# Antibody Fv variants against a FeoA-like domain

Target, a ferrous iron transporter FeoA-like domain-containing protein: MSGKPLVRLNPGDDAKVERINAGWNATKRLYEMGLNTGAKFKVVKNDRGPIILSLSGNKIAIGRGLAQKIMVNE

Starting Fv: VH: QVQLVQSGAEVKKPGASVKVSCKASGYTFTVLMMNWVRQAPGQGLEWMGEIILGVGRTYYDEKFQGRVTMTRDTSISTAYMELSRLRSDDTAVYYCARYVQEGDELKVYWGQGTTVTVSS VL: DIQMTQSPSFLSASVGDRVTITCRASQSISFELAWYQQKPEKAPKRLIYKADSLDSGVPSRFSGSGSGTEFTLTISSLQPEDFATYYCQQGGEKPRTFGQGTKLEIK

A model of the two together, with the target as the first chain:
């Protein structure tokens, strides 16, 4: 019961990172940006390109491939 | 200096449980993850799972799902790995390994290993 | 799960030789590969990360290359202290699987 991939969220959705199953380097970069396990965020944009999130007052861009590997709960 | 010190050797009978501790120092304990890796005599390294130290979320190799529990106590900077329903093929050296951020690099530091022997 | 297959499993070589150990992943792991050295009764020591980046304090005779599914560890001029078992580990996904190891004996 693992929630759903971040890539499936819609603009305006609020969510929390449940777990990350990404490579070492990608996981490191996510932690540096504050998008680690337990982080809360809002989806700003999710169309064909990178997914734009609002996290702690900052906007960050997540590629769609990586967004498939970040499991979230609404 | 980052350092991991593990608990001492254990001898167990089949069916028992073992809990290995790993005390960390030299870096903020709650940053990133601790991994557990084991090595049976004469065999290769086997990744068992990880715990995210700040929040306590775990990720186990399916092989150990249902038998392994990884926890931590942030007040004493110590991580734990408990393996239940031990079998003779669980005889191994158990290592903790910690990732820390140093500049642009994820460094890894290893404990000294804990020998667990499971025998009738 | 991603399976990591090392070759050879066993290697015997002379001091001064150039040796190469390979590791193949069952699916692409990009550059998320580490090489470890382990001496008897010691914890593993990481030599290479991100496939080709040398860890600090590791002698320059060690190098790594590759990406995707095929990777190599090379020792350009083998020294007596290089007697050890070598492992690759993939970091592309969890579980973070190891190769089966290569035992290097110096003759």
């Amino acid at each position: 019961m693992s929630g759903k991939p971040l890539v499936r969220l819609n603009p305006g959705d609020d969510a929390k990172v449940e777990r990350i199953n990404a490579g070492w380097n990608a996981t490191k970069r996510l932690y540096e940006m504050g998008l680690n396990t337990g982080a809360k965020f809002k989806v700003v944009k999710n169309d064909r390109g990178p997914i734009i999130l609002s996290l702690s007052g900052n906007k960050i861009a997540i590629g769609r491939g990586l967004a498939q590997k970040i499991m979230v709960n609404e | 200096q980052v350092q991991l010190v593990q608990s001492g050797a254990e001898v167990k009978k089949p069916g028992a449980s073992v809990k290995v501790s790993c005390k960390a120092s030299g870096y903020t304990f709650t940053v990133l993850m601790m991994n557990w890796v084991r090595q049976a005599p004469g065999q290769g390294l086997e990744w068992m799972g990880e715990i995210i130290l700040g929040v306590g979320r775990t990720y186990y190799d399916e092989k150990f799902q249902g038998r392994v529990t990884m926890t931590r106590d942030t007040s004493i900077s110590t991580a734990y790995m408990e393996l239940s329903r031990l079998r003779s093929d669980d005889t191994a050296v158990y290592y903790c390994a910690r990732y820390v951020q140093e500049g642009d690099e994820l460094k890894v530091y290893w404990g000294q290993g804990t020998t667990v022997t499971v025998s009738s | 799960d991603i399976q990591m297959t090392q070759s050879p499993s066993f290697l015997s070589a002379s001091v001064g030789d150039r040796v190469t150990i390979t590791c193949r992943a069952s699916q692409s792991i990009s550059f998320e590969l580490a090489w470890y050295q382990q001496k008897p009764e010691k914890a593993p020591k990481r030599l290479i990360y991100k496939a080709d980046s040398l860890d600090s304090g590791v002698p320059s005779r060690f190098s790594g290359s590759g990406s995707g599914t095929e990777f190599t560890l090379t020792i350009s001029s083998l020294q007596p202290e290089d007697f050890a078992t070598y492992y690759c580990q993939q970091g592309g996904e969890k579980p973070r699987t190891f190769g089966q190891g290569t035992k290097l004996e110096i003759k």

The site comprised target Ile20 on a strand, the Asn21–Ala22–Gly23 loop, the helical residues Trp24, Asn25, Thr27, Lys28, Tyr31 and Glu32, and Thr37 in a later loop. In the starting model, side chains from both VH and VL surrounded target Trp24. VL also hydrogen-bonded to the target backbone between Ile20 and Asn25, while VH covered the stretch from Lys28 to Thr37.

Every structure and binding verdict here came from computation, not experiment. Numbering is sequential along each chain and follows no antibody scheme. Each design was built on and compared with the baseline, the best design up to that point.

## The surroundings of target Trp24

The predicted binding call for VH Leu106Trp + VL Arg96Ile was a loss. VH Leu106 had rested against target Trp24 and Lys28, while VL Arg96 had touched the same tryptophan and hydrogen-bonded to the backbone of target Ala22. The variant could not be placed reliably, so its contacts were unknown. An isoleucine side chain cannot make that bond, and a second indole may have crowded the site, but the two effects were not separated. Neither swap was kept.

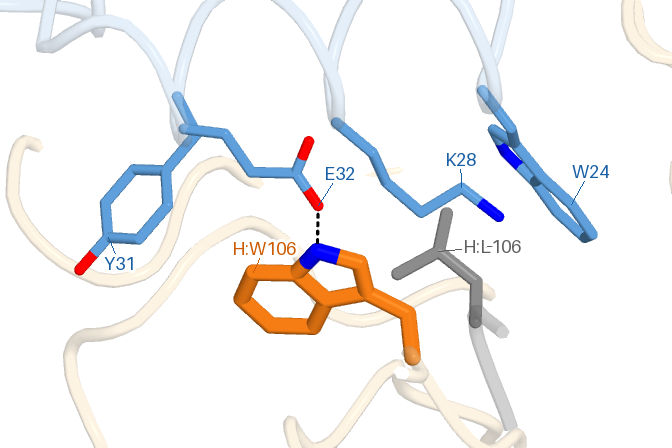
VH Leu106Trp beside target Trp24, Lys28, Tyr31 and Glu32, with the old side chain gray, the new one orange and target residues blue. In every panel, a dashed line is a polar contact in that particular model; the discussion ignores those that don't recur across predictions.

The VL Glu32His + VL Gly92Asn design was predicted to be a weaker binder than the baseline. VL Glu32 had lain along target Gly23, Trp24 and Asn25, bonding to the backbone of the last two, and VL Gly92 had shared a main-chain hydrogen bond with target Gly23. No dependable pose emerged. A carboxylate suits the exposed amide groups at the start of a helix, so histidine was plausibly a poorer partner, although the asparagine may also have contributed.

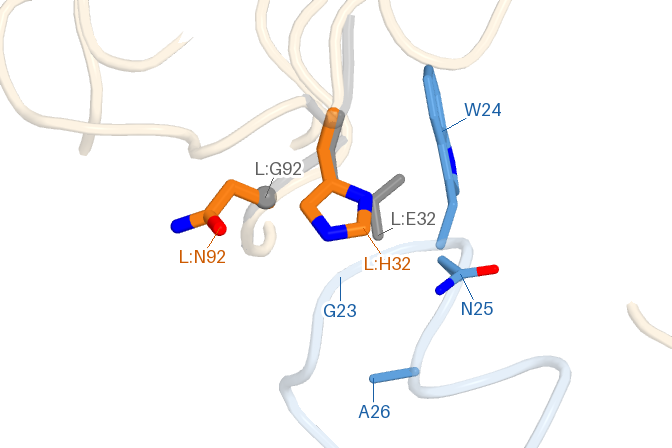
VL Glu32His + VL Gly92Asn laid onto the earlier design's pose, with target Gly23, Trp24, Asn25 and Ala26.

## The VH edge near target Thr37 and Lys28

Modelled binding by VH Arg57Gly + VH Asp104Gly surpassed that of the baseline. VH Arg57 had formed a salt bridge with target Glu18 and leaned on Thr37, whereas glycine only grazed Thr37. VH position 104 kept its hydrogen bond to target Lys28, which used the binder's backbone and needed no side chain. VH Met33 also came into contact with target Tyr31. The contacts did not clearly explain an improvement that came with a lost salt bridge, though the glycines may have let the loops settle more easily. Both swaps entered the baseline.

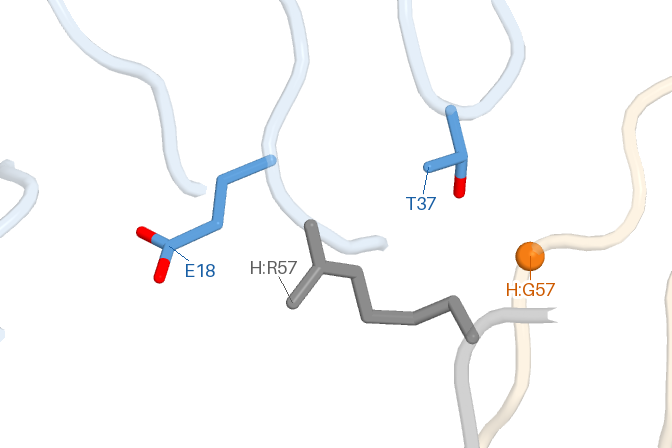
VH Arg57Gly with target Glu18 and Thr37.

## CDR-L3 and the face of the target helix

In the modelled complex, VL Gln89Tyr was a strongly affinity-reducing change. The glutamine had sat against target Trp24, and with tyrosine there the binding position became uncertain. This single swap suggested that the recess holding the indole had little room for another ring.

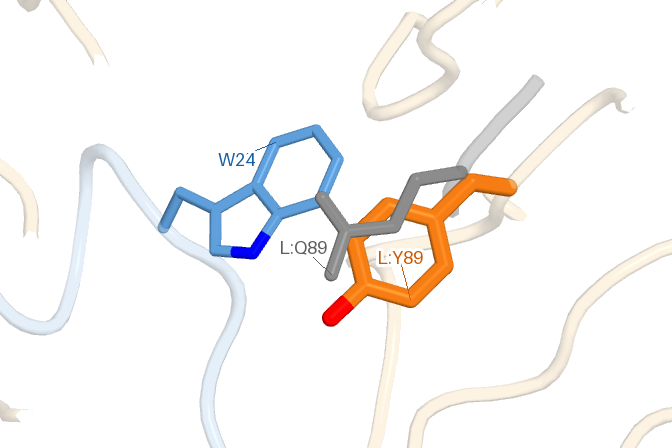
VL Gln89Tyr with target Trp24.

The computed binding call for VH Gln101Phe + VL Arg96Tyr was essentially no change. VH position 101 traded a hydrogen bond to target Glu32 for packing against target Lys28 and Tyr31. VL Tyr96 reproduced the arginine's bond to the target Ala22 backbone and its contact with Trp24. Elsewhere, VH Met33 left target Tyr31, and VL Glu32 lost its contact with target Gly23 and its bond to the Trp24 backbone. Gains and losses may have cancelled, and the baseline stood.

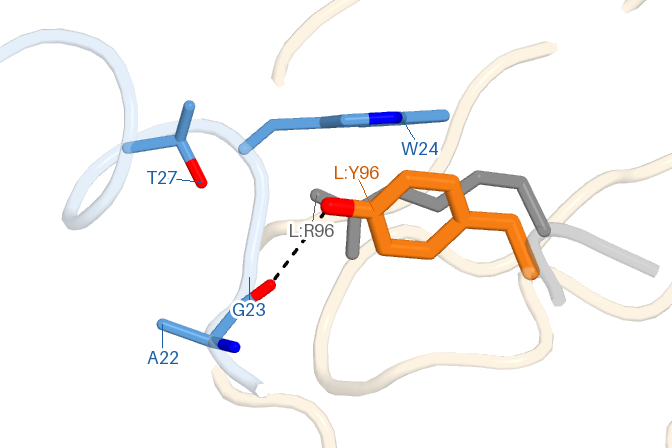
VL Arg96Tyr with target Ala22, Gly23, Trp24 and Thr27.

The VH Ile52Thr + VL Gln90Val design was a much weaker predicted binder than the baseline. VH Ile52 had pressed against target Tyr31, while VL Gln90 had only brushed target Trp24. The variant gave no trustworthy arrangement to inspect. Threonine offers less nonpolar surface to an aromatic ring, and glutamine at this VL position often supports the shape of CDR-L3, so either swap could have been responsible.

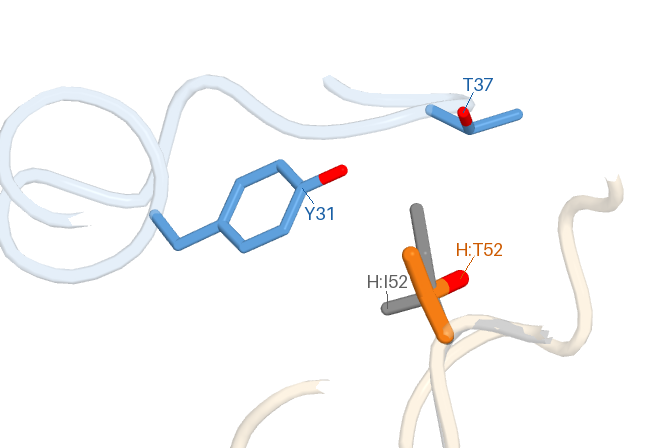
VH Ile52Thr laid onto the earlier design's pose, with target Tyr31 and Thr37.

Predicted binding by VL Gly92Pro trailed far behind that of the baseline. The glycine had bonded to target Gly23, backbone to backbone, and the proline variant found no well-defined placement. Proline lacks an amide hydrogen and restricts main-chain angles, either of which could have disrupted that close pairing.

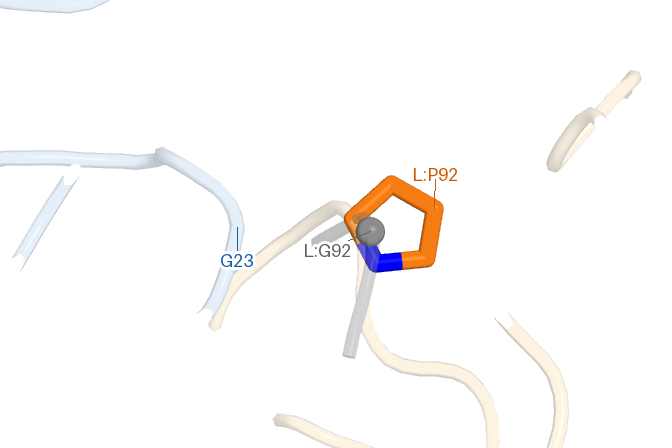
VL Gly92Pro with target Gly23.

For the complex, VL Gln90Gly + VL Gly91Ser was computed to reduce affinity sharply. VL Gln90 had made only marginal contact with target Trp24, but VL Gly91 had shared a main-chain hydrogen bond with it. The new contacts could not be established. Even a small side chain at position 91 may have obstructed the approach, or removing the glutamine may have loosened the loop.

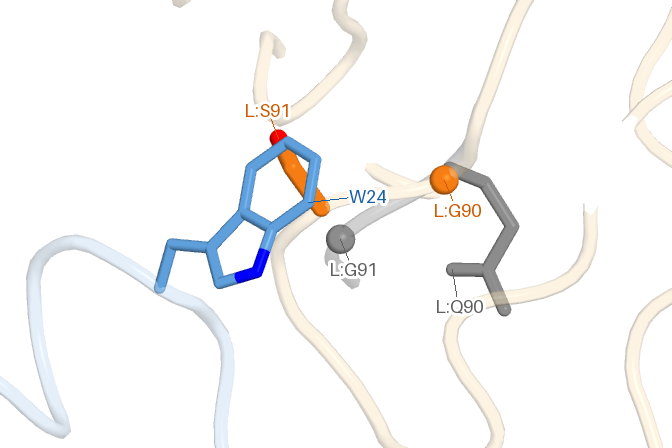
VL Gln90Gly + VL Gly91Ser laid onto the earlier design's pose, with target Trp24.

The predicted call for VL Lys94Pro + VL Arg96Tyr was a loss of binding. VL Lys94 had hydrogen-bonded to the target Ile20 backbone and, through its own backbone, to Asn21. Proline lay against target Asn21 and Ala22 but made neither bond. VL Tyr96 kept the arginine's contacts and added target Gly23. The backbones of VH Thr30 and Leu32 gained bonds to target Tyr31, while VH Met33 left that ring, VH Gln101 lost its bond to target Glu32, and VL Glu32 slipped off target Gly23. The new contacts apparently did not repay the lost ones.

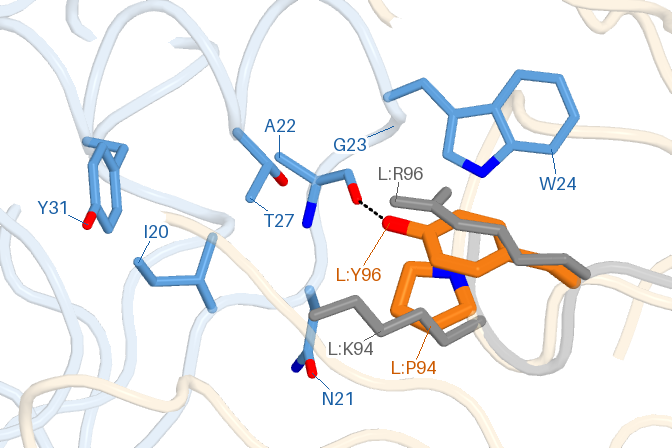
VL Lys94Pro + VL Arg96Tyr with target Ile20, Asn21, Ala22, Gly23, Trp24, Thr27 and Tyr31.

## CDR-L1 and the other loops along the helix

The VH Val55Tyr + VL Glu32Leu design was modelled as a far weaker binder than the baseline. VH Val55 had rested on target Thr37, and VL Glu32 had bonded to the backbone of target Trp24 and Asn25 as well as the Asn25 side chain. The variant's position was unresolved. Leucine cannot accept those bonds, and tyrosine may have been too bulky beside Thr37, but neither swap was tested alone.

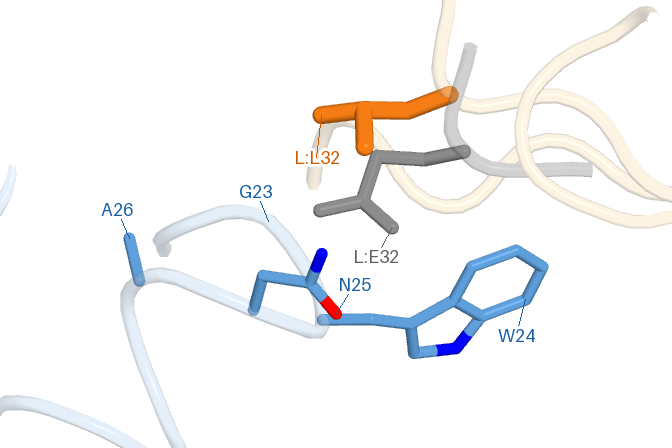
VL Glu32Leu with target Gly23, Trp24, Asn25 and Ala26.

Computed binding by VH Gln101Ile surpassed that of the baseline. The glutamine's hydrogen bond to target Glu32 gave way to packing against target Lys28 and Tyr31, and VH Val31 met that tyrosine as VH Met33 left it. A lysine's methylene chain and a tyrosine ring together offer a sizeable nonpolar patch, which seemed to suit isoleucine. Phenylalanine had reached the same patch without a net gain, but differed in shape and came with a second swap. VH Ile101 was carried forward.

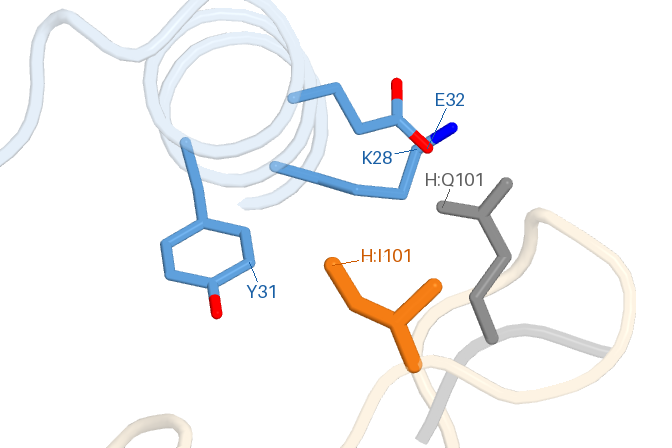
VH Gln101Ile with target Lys28, Tyr31 and Glu32.

In complex with the target, VL Glu32Asp + VL Arg96Tyr was predicted to be a severely affinity-reducing change. The shorter acid only skimmed target Trp24 and Asn25 and made neither of the glutamate's backbone bonds. VL Tyr96 held the bond to target Ala22 and lay against Gly23 and Trp24, but VL Phe31 and Lys94 lost their packing on target Asn25 and Asn21, respectively. Together, the swaps appeared to loosen the fit of VL around the start of the helix.

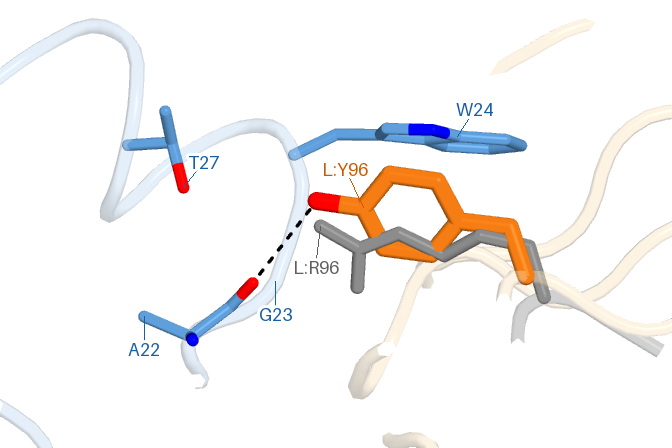
VL Arg96Tyr beside target Ala22, Gly23, Trp24 and Thr27.

The modelled binding call for VH Val31Ile + VL Gly92Glu was no appreciable change. Isoleucine met target Tyr31 as valine had. In this baseline VL Gly92 only grazed target Ala22 and Gly23, and glutamate did likewise, adding a faint contact with target Lys69 but no salt bridge. VL position 92 could evidently accept some side chains, which suggested that proline's cost lay in its backbone. Neither swap was retained.

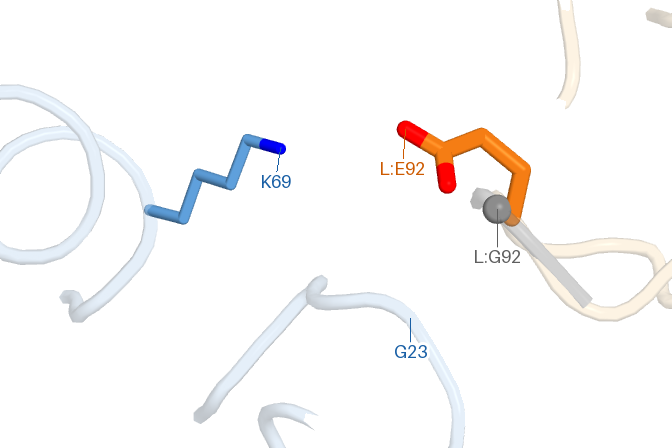
VL Gly92Glu with target Gly23 and Lys69.

The VL Phe31Tyr + VL Glu32Asp design was a stronger predicted binder than the baseline. VL Phe31 had touched target Asn25, whereas the tyrosine made no lasting target contact. This time VL Asp32 sat against target Gly23 and Trp24 and bonded to the Asn25 backbone. VH Leu106 lost its contact with target Lys28. These contacts did not account for the gain, but the two aspartate designs suggested that the short acid's fit depended on its neighbours. Both swaps joined the baseline.

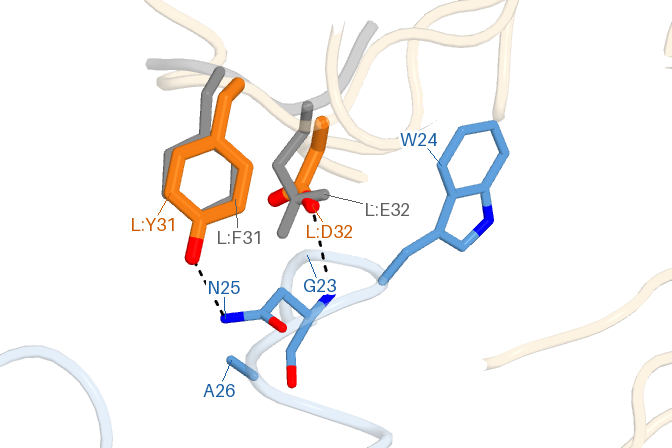
VL Phe31Tyr + VL Glu32Asp with target Gly23, Trp24, Asn25 and Ala26.

## The VH–VL cleft

Expected binding by VH Leu106Ile + VL Arg96Tyr fell far short of the baseline's. VH Leu106 had packed against target Trp24, but isoleucine met Lys28 instead. VL Tyr96 again preserved the arginine's contacts, and VH Tyr59 reached target Asn21. However, VH Tyr99 came away from target Trp24, VH Ile101 from Lys28, and VL Asp32 from Gly23. Weakening the VH wall around the indole was a likely cause, though it could not be assigned to one swap. The baseline was unchanged.

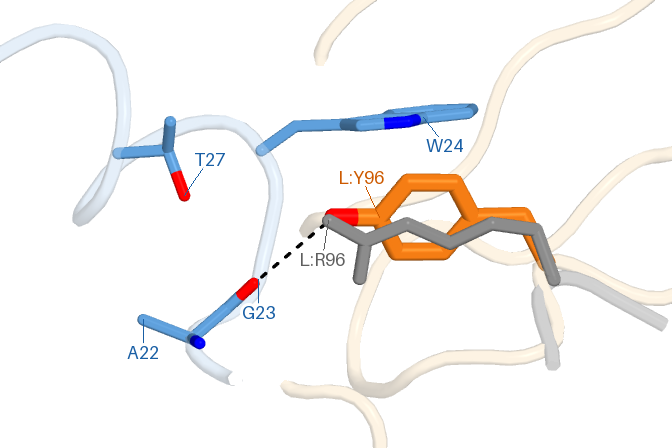
VL Arg96Tyr shown with target Ala22, Gly23, Trp24 and Thr27.

## The whole interface

The best design carried VH Arg57Gly + VH Gln101Ile + VH Asp104Gly + VL Phe31Tyr + VL Glu32Asp. It ranked far above the start in predicted binding, with an interface modelled at moderate confidence.

Its sequence: VH: QVQLVQSGAEVKKPGASVKVSCKASGYTFTVLMMNWVRQAPGQGLEWMGEIILGVGGTYYDEKFQGRVTMTRDTSISTAYMELSRLRSDDTAVYYCARYVIEGGELKVYWGQGTTVTVSS VL: DIQMTQSPSFLSASVGDRVTITCRASQSISYDLAWYQQKPEKAPKRLIYKADSLDSGVPSRFSGSGSGTEFTLTISSLQPEDFATYYCQQGGEKPRTFGQGTKLEIK

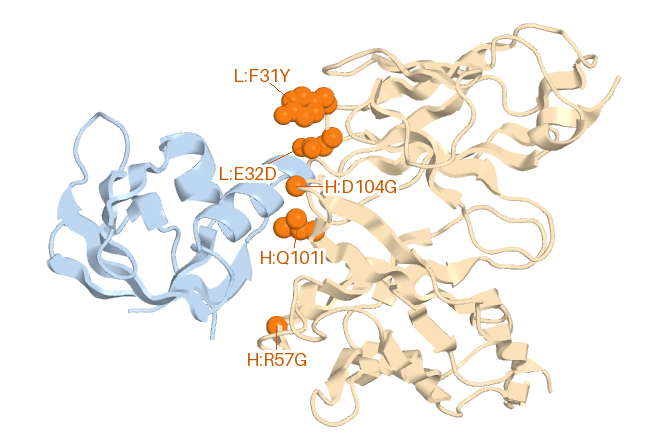
The whole final complex, with the target pale blue, the binder pale orange and side chains that differ from the start as orange spheres.

The predictions favored a close enclosure of target Trp24 by VH Tyr99 and Leu106 and VL Asp32, Ala34, Gln89 and Arg96. Beside it, they favored hydrogen bonds to the target backbone from an acid at VL 32, the main chain of VL Gly91 and Gly92, and the long basic side chains of VL Lys94 and Arg96. Farther along, the preferred design used aliphatic side chains: VH Ile101 on target Lys28, VH Val31 and Leu32 on target Tyr31, and VH Val55 on target Thr37. Glycine sufficed at VH 57 and 104.

The clearest things to avoid, each tested alone, were tyrosine at VL 89 and proline at VL 92. Designs that removed the acid at VL 32 or replaced VH Ile52, Val55 or Leu106, or VL Gln90, Gly91 or Lys94, also lost predicted binding, though always through paired swaps. Tyrosine at VL 96 mimicked arginine's contacts but never appeared in an improved design. Overall, the predictions favored preserving the tryptophan pocket and its neighbouring backbone bonds while offering compact nonpolar side chains to the helix face.